# A nanobody against a DUF952 domain, mutation by mutation

Our story began at a histidine, a ring that can both bury surface and make hydrogen bonds. It sat in a loop just past a helix of our target, a DUF952 domain-containing protein from Micromonospora.

The target sequence: MKLYHFTCSDAARLIERCGHLLPYPQVQLDGRKLVWFTDLEAPNRATLGLTSIRLHCDRMEYRVTVDVDAIRWVQYARQFTGRDRRRALSLNEAPGALPLHWLVLAEPVPVIAVERAR

The starting nanobody: QVQLQESGGGLVQTGGSLRLSCKASGRTSNIVLVAWSRQAPGKQREFVASILWGTSGPYYSGSVKGRFTVSRDNAKETVYLQMNDLKPEDSAVYYCAAVAEYYDGNNYYYKEYWGRGTQVTVSS

This is the structural model for those sequences.
């Protein structure tokens, strides 16, 4: 399944050189390391929420394309209970987010393309 | 903190084979993957193949898929690139890179460590 990841130039250069998207810790998930995807080819910024926790380079400069089987975020979030679930689901609350279009993996993911999004 | 040494390059005829080695030493416990890249004169460095330090299998660029095989010997901390059916366009300096993860208490980041490269020349 083709999936997309949007990121800034620094991260895109590392991905091009190593051929992989790399997981980063998500504070709302107690530091659990994930790679995030959307199945939307051209989302707007709000659709991705805060794109996990990459606040310091929060730009839609590059689109990374993969072809993998990933877990739908809404399904992945079902493993959490109590306080952990409330924290995880707080990601769904970002204005304009479309969490039904989010997918995750917990390991490095090989990429097939890295392209400037604008 | 991580040192990489490539070996196994050389001159080979079209259709021939070579096996490259990348030996990792130093603080290797933080490595998450090793990647092979190549750079021909006047060209940009390009991704060739990679292998994860975990359980996932190797990955290949379209230009080498089916001809090249990457593998890992955990006991020797060595990654291999078996190159078969070599073509003149495969001529390049081949580099291995290790991508290592770090956490300094506040920031989580990745660092690349590069070998010095080994020359592969494929003659017509």
């Amino acid at each position: 399944m083709k999936l997309y990841h949007f990121t800034c130039s620094d991260a895109a250069r590392l991905i091009e050189r190593c051929g992989h998207l790399l997981p980063y810790p998500q504070v709302q998930l107690d530091g659990r390391k994930l790679v995030w995807f959307t199945d939307l080819e051209a989302p707007n910024r709000a659709t991705l929420g805060l794109t996990s926790i990459r606040l310091h380079c929060d730009r839609m400069e590059y689109r990374v394309t993969v072809d993998v089987d990933a877990i739908r975020w809404v399904q992945y979030a079902r493993q959490f209970t109590g306080r952990d679930r409330r924290r995880a689901l707080s990601l769904n609350e970002a204005p304009g987010a479309l969490p039904l279009h989010w997918l995750v993996l917990a390991e490095p993911v090989p990429v097939i393309a890295v392209e400037r999004a604008r | 903190q991580v040192q990489l040494q490539e070996s196994g390059g050389g001159l080979v005829q079209t259709g021939g084979s070579l096996r490259l080695s990348c030996k990792a030493s130093g603080r290797t416990s933080n490595i998450v993957l090793v990647a092979w890249s190549r750079q021909a004169p006047g060209k940009q460095r390009e991704f060739v193949a990679s292998i994860l330090w975990g359980t996932s299998g190797p990955y290949y660029s379209g230009s080498v898929k089916g001809r090249f095989t990457v593998s890992r010997d955990n006991a020797k901390e060595t990654v291999y690139l078996q190159m078969n059916d070599l073509k003149p366009e495969d001529s390049a300096v081949y580099y291995c890179a290790a991508v290592a993860e770090y956490y300094d208490g506040n920031n989580y980041y990745y660092k690349e460590y590069w070998g010095r490269g080994t020359q592969v020349t494929v003659s017509s």

Every structure and outcome here was predicted by a model, and none was checked at the bench. Numbering runs sequentially along each chain, without an antibody scheme.

That histidine was the target's H20, and the binder surrounded it with L33, S50 and L52. Nearby, the binder's CDR3 reached the target's L14 and R17 on the helix, the stretch from L22 to P25, and K33. In each round, a script mutated the running best.

## L33A

Let's talk about L33A, which badly hurt predicted binding. The binder's L33, in CDR1, had rested against the target's H20. With alanine there, the complex could not be modelled reliably, perhaps because a methyl group left the ring uncovered. The starting design stayed.

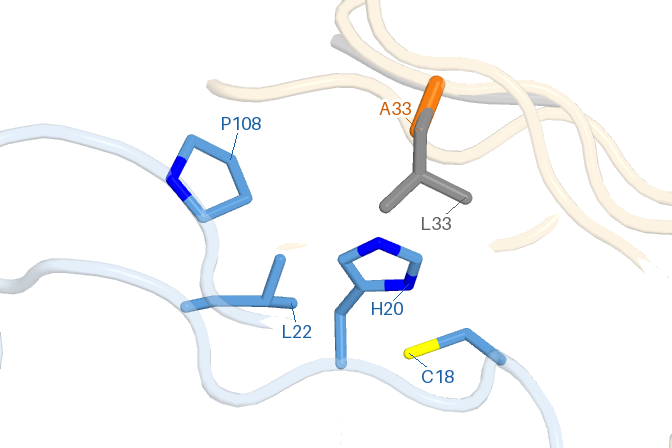
L33A laid onto the earlier pose, with the old side chain gray, the new one orange, and target residues C18, H20, L22 and P108 blue. Dashes in these pictures mark polar contacts in a single prediction; the discussion ignores those that don't recur across predictions.

## L33Y

Think of L33Y as a large downgrade to predicted binding. Tyrosine offered the target's H20 more surface than leucine, yet no dependable pose emerged. Taken with alanine, this suggested a space fitted to leucine's size and shape, and leucine remained.

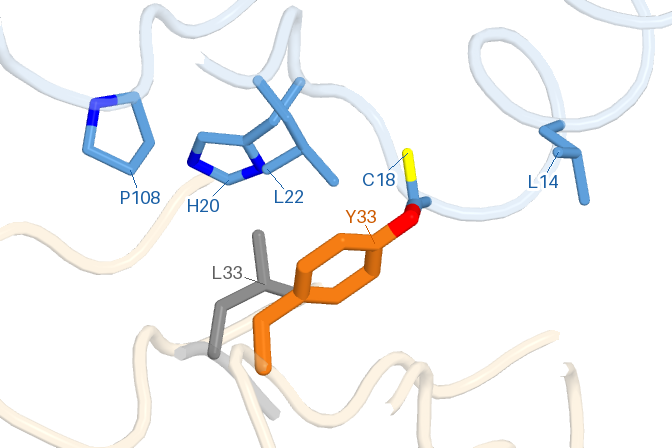
L33Y with target residues C18, H20 and L22.

## S56W, Y108L, Y110F and E112D

Quick pass on S56W, Y108L, Y110F and E112D: together they seemed to hurt modelled binding severely. In CDR2, the binder's S56 had hydrogen-bonded to the target's E107. In CDR3, Y108 had lain against target Y24, P25 and K33, Y110 against L22 through Y24, and E112 had paired with R17. The variant had no trustworthy pose and was dropped, with no way to assign the blame.

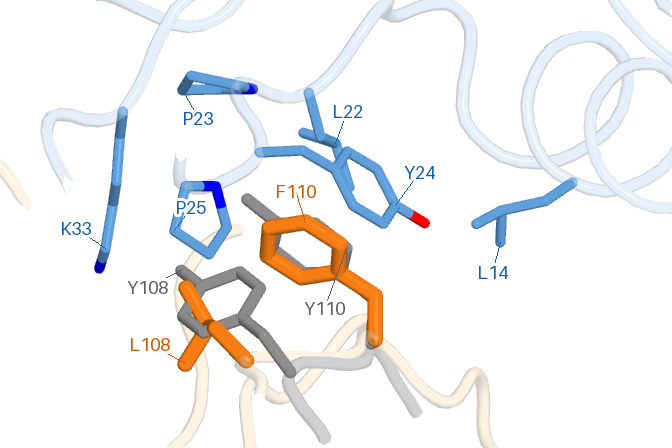
Y108L and Y110F with target residues L22, P23, Y24, P25 and K33.

## Y110Q

Predicted binding, given Y110Q, dropped steeply. The binder's tyrosine had covered the target's L22, P23 and Y24 and hydrogen-bonded to the P23 backbone. Glutamine can also hydrogen-bond, but it lacks the broad, flat face that probably suited this patch. Its placement was uncertain, and tyrosine stayed.

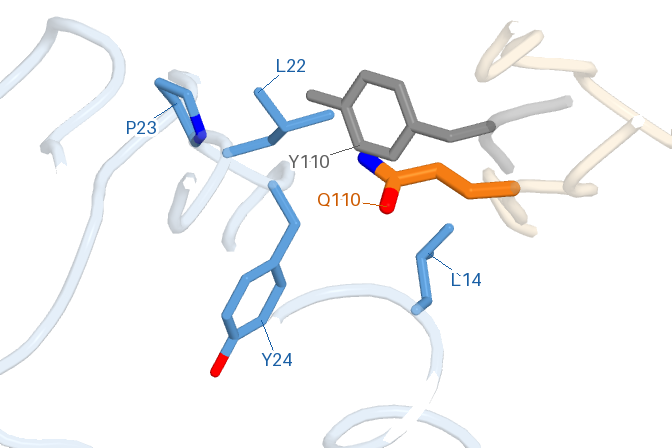
Y110Q with target residues L14, L22, P23 and Y24.

## N30S

The binder bearing N30S outperformed the running best in the predictions. Neither asparagine nor serine at this CDR1 position kept up any contact with the target, so the contacts offered no explanation. N30S was carried forward.

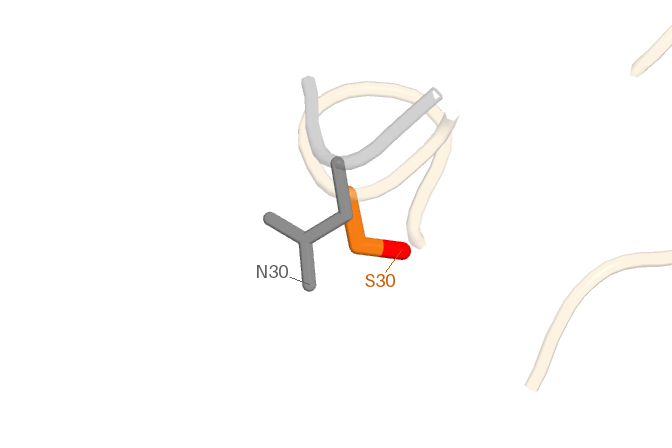
N30S, with no target residue near enough to draw.

## S50N

After S50N, the binder was predicted to hold the target more loosely than the running best did. The CDR2 serine had hydrogen-bonded to the target's H20. Asparagine kept that bond and also reached the backbone of target C18. Its greater bulk may have cost more than the extra bond returned, and serine was retained.

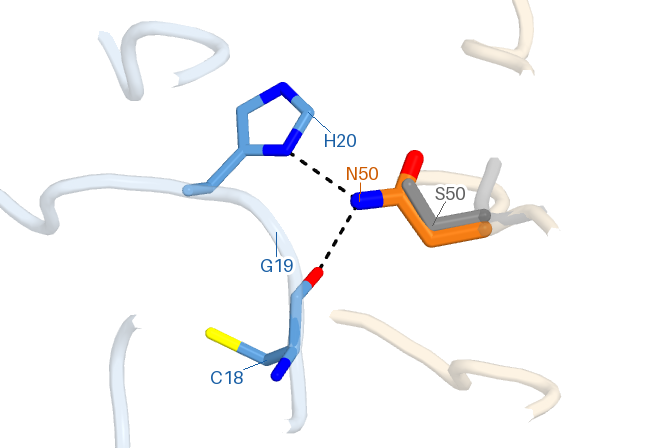
S50N with target residues C18, G19 and H20.

## E112P

Let's talk about E112P, which greatly weakened computed binding. The binder's glutamate had leaned on the target's L14 and R17, forming a salt bridge with the arginine. Proline kept only the L14 contact. Losing the charge pair was a likely cause, though proline could also have strained CDR3. We kept glutamate.

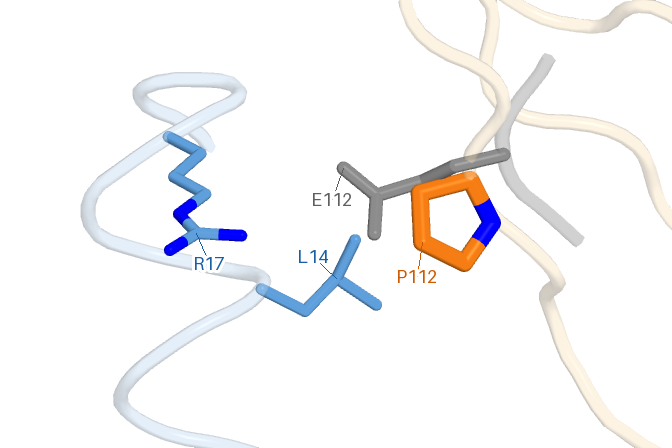
E112P with target residues L14 and R17.

## L52N, E101D, Y108W and Y110F

Think of L52N, E101D, Y108W and Y110F as a major joint downgrade to predicted binding. The binder's L52 had touched the target's P108, and E101 had formed a salt bridge with target K33. The set made the first polar, shortened the second and altered both CDR3 rings over the target's L22 to P25. No reliable complex resulted, no single culprit could be named, and all were discarded.

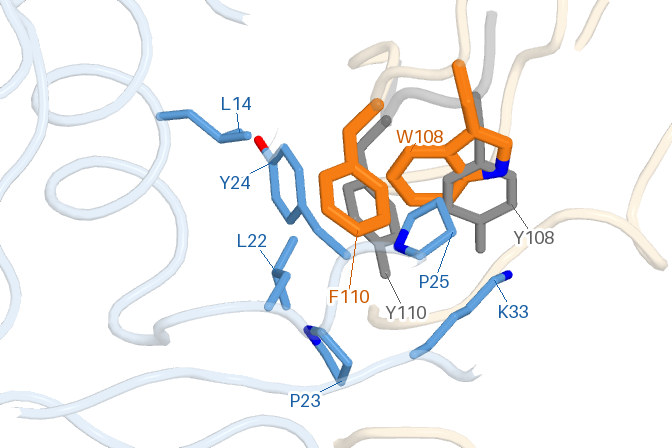
Y110F and Y108W with target residues L22, P23, Y24, P25 and K33.

## Y108F

Quick pass on Y108F: it seemed to help modelled binding. Phenylalanine still lay against the target's Y24, P25 and K33, but gave up tyrosine's hydrogen bond to K33. The bond from binder S50 to target H20 also disappeared. The ring was apparently what counted, perhaps because a hydroxyl is costly to pull out of water. Y108F joined N30S in the running best.

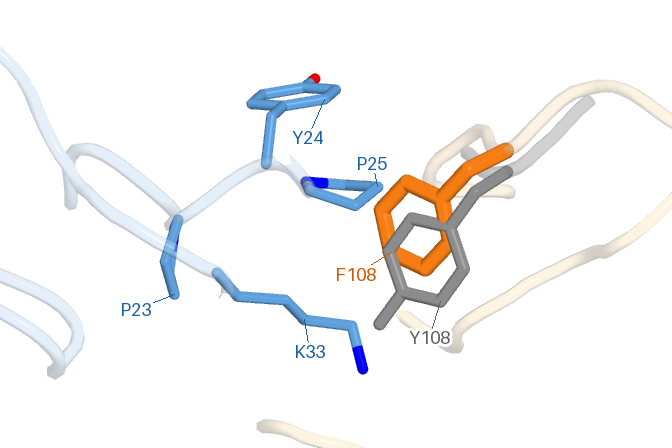
Y108F with target residues P23, Y24, P25 and K33.

## V32T

Predicted binding, given V32T, stayed about level. This CDR1 valine only grazed the target's L22, and the similarly shaped threonine grazed L22 and P108. Elsewhere, the binder's A35 gained contact with target C18. Position 32 seemed too peripheral for a hydroxyl to matter, and valine stayed.

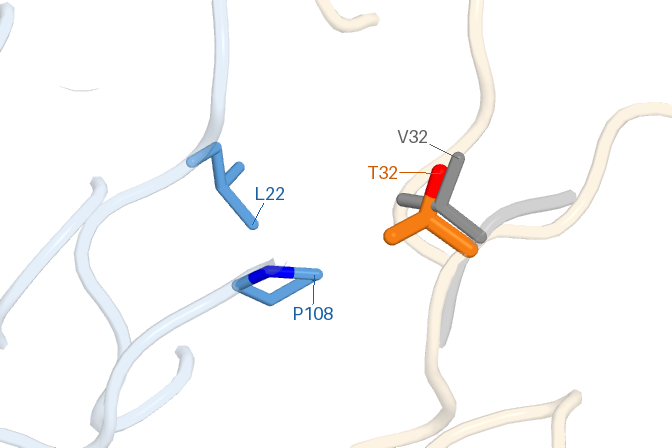
V32T with target residues L22 and P108.

## S50H

The binder bearing S50H fell far short of the running best in the predictions. Serine by now hydrogen-bonded to the backbone of the target's C18. Histidine preserved that bond and pressed against C18 and H20, but the binder's framework F47 lost its hold on target C18 and G19. As with asparagine, a larger side chain seemed to crowd the site, so serine remained.

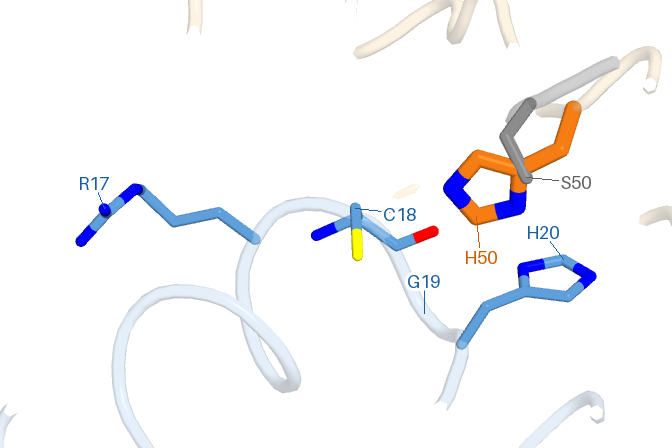
S50H with target residues R17, C18, G19 and H20.

## T55S

After T55S, the binder was expected to hold on about as tightly as the running best did. Neither residue at this CDR2 position consistently met the target. The bond from binder S50 to target H20 returned without evident benefit, and the mutation was not adopted.

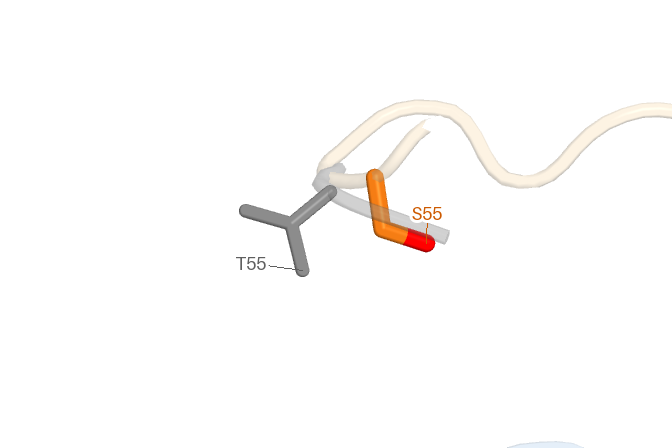
T55S, with no target residue within drawing range.

## Y110V

Let's talk about Y110V, which sharply reduced predicted binding. Valine lost tyrosine's contacts with the target's L22, P23 and Y24, including the backbone hydrogen bond, and merely brushed L14. Being hydrophobic was apparently not enough without the ring's reach. Tyrosine stayed.

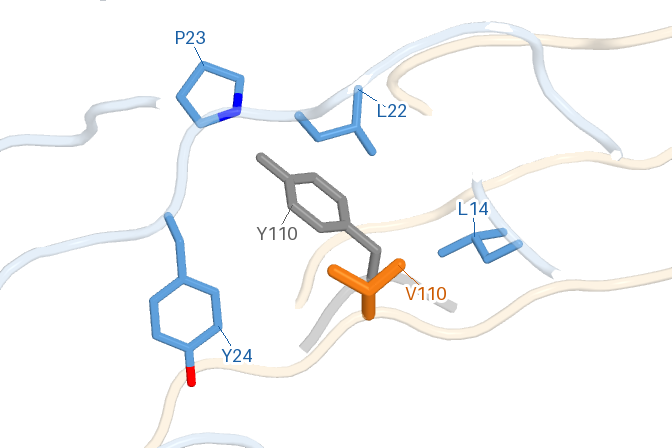
Y110V with target residues L14, L22, P23 and Y24.

## S50T, L52V, Y59E and Y110S

Think of S50T, L52V, Y59E and Y110S as a large combined downgrade to computed binding. The binder's S50 had bonded to the target's C18 backbone, and L52 had touched target H20 and P108. Y59, also in CDR2, had covered target G19, H20 and P110 and bonded to the V111 backbone. The model could not place this variant with confidence, and it was set aside. Removing the ring at binder position 110 fitted the earlier losses, but any of the mutations could have contributed.

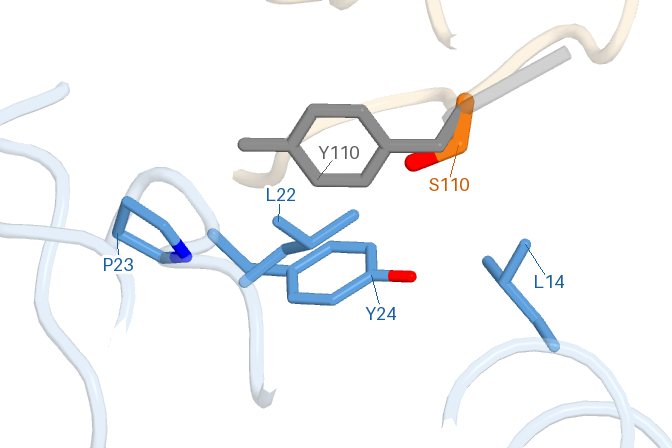
Y110S laid onto the earlier pose, with target residues L14, L22, P23 and Y24.

## N107Y

Quick pass on N107Y: it seemed neutral for predicted binding. Although next to the binder's F108 in CDR3, neither asparagine nor tyrosine made lasting contact with the target. The running best was unchanged.

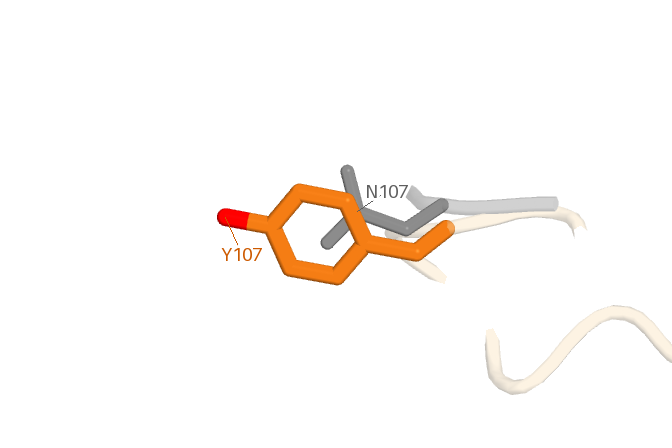
N107Y, with no target residue close enough to show.

## N106P

Modelled binding, given N106P, stayed roughly level. This CDR3 position remained clear of the target before and after. The binder's Y103 picked up a hydrogen bond to target K33, but that brought no clear gain, and proline was not kept.

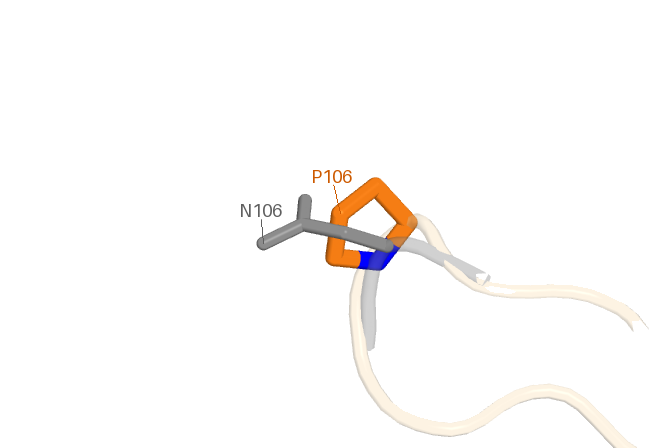
N106P, with no target residue near enough to appear.

## V34I, G54K, G57S and N107Y

The binder bearing V34I, G54K, G57S and N107Y outperformed the running best in the predictions. None of these positions, spread across the CDRs, engaged the target consistently before or after, so the contacts did not explain the gain. Replacing the CDR2 glycines might have steadied that loop, but this was only a guess. N107Y alone had been neutral, and the others were never tried singly. The whole set was carried forward.

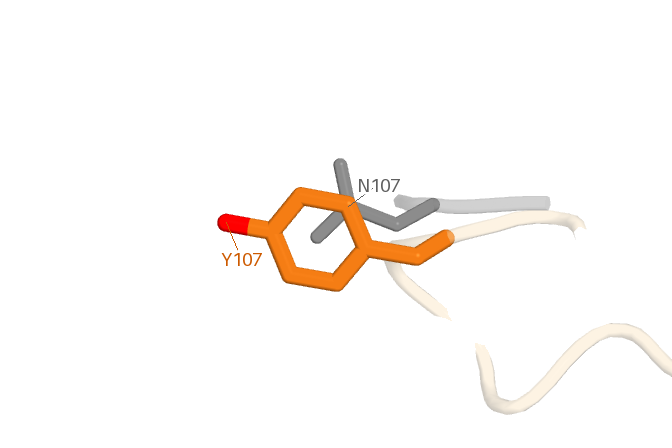
N107Y from this set, with no target residue close enough to draw.

## L33D

After L33D, the binder was predicted to hold the target far more loosely than the running best did. Its leucine had been nestled against the target's C18 and H20, and aspartate left no credible pose. A short, charged side chain presumably suited this snug, nonpolar contact no better than alanine or tyrosine had. Leucine stayed.

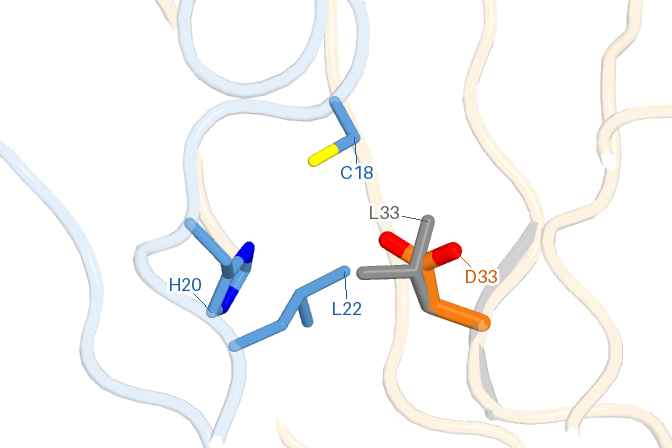
L33D laid onto the earlier pose, with target residues C18, H20 and L22.

## What this target wanted

The overall best carried N30S, V34I, G54K, G57S, N107Y and Y108F. It was predicted to bind far better than the start, with a confidently modelled interface.

Its sequence: QVQLQESGGGLVQTGGSLRLSCKASGRTSSIVLIAWSRQAPGKQREFVASILWKTSSPYYSGSVKGRFTVSRDNAKETVYLQMNDLKPEDSAVYYCAAVAEYYDGNYFYYKEYWGRGTQVTVSS

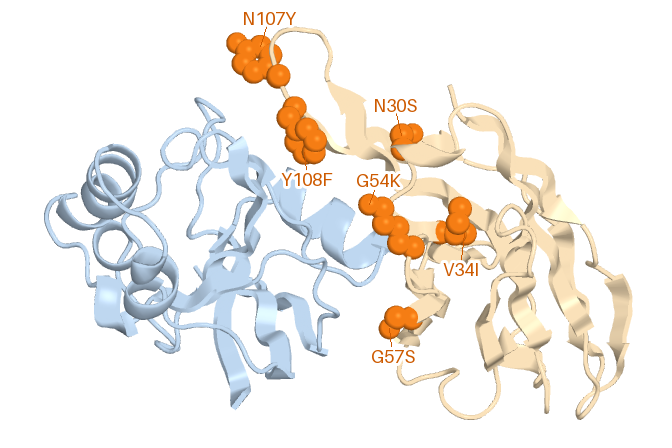
The final complex, with the target pale blue, the binder pale orange and the side chains that differ from the start as orange spheres.

Around the target's C18 and H20, the predictions favored a close fit: leucine at binder position 33 and a small, hydrogen-bonding serine at 50. The binder's A35, F47, L52 and Y59 completed that surface, though none was tested alone.

Along the target's L22 to P25, they favored aromatic rings, with tyrosine at binder position 110 and phenylalanine over tyrosine at 108. For the target's R17, they favored glutamate at binder position 112, with framework W114 alongside. The binder's E101 paired with target K33, although its contribution was never isolated.

The predictions argued against shrinking, enlarging or charging binder L33, adding bulk at 50, removing the ring at 110 and putting proline at 112. Extra hydrogen bonds did not guarantee better predicted binding, and most of the retained mutations lay outside the direct contacts, where their benefit remained unexplained.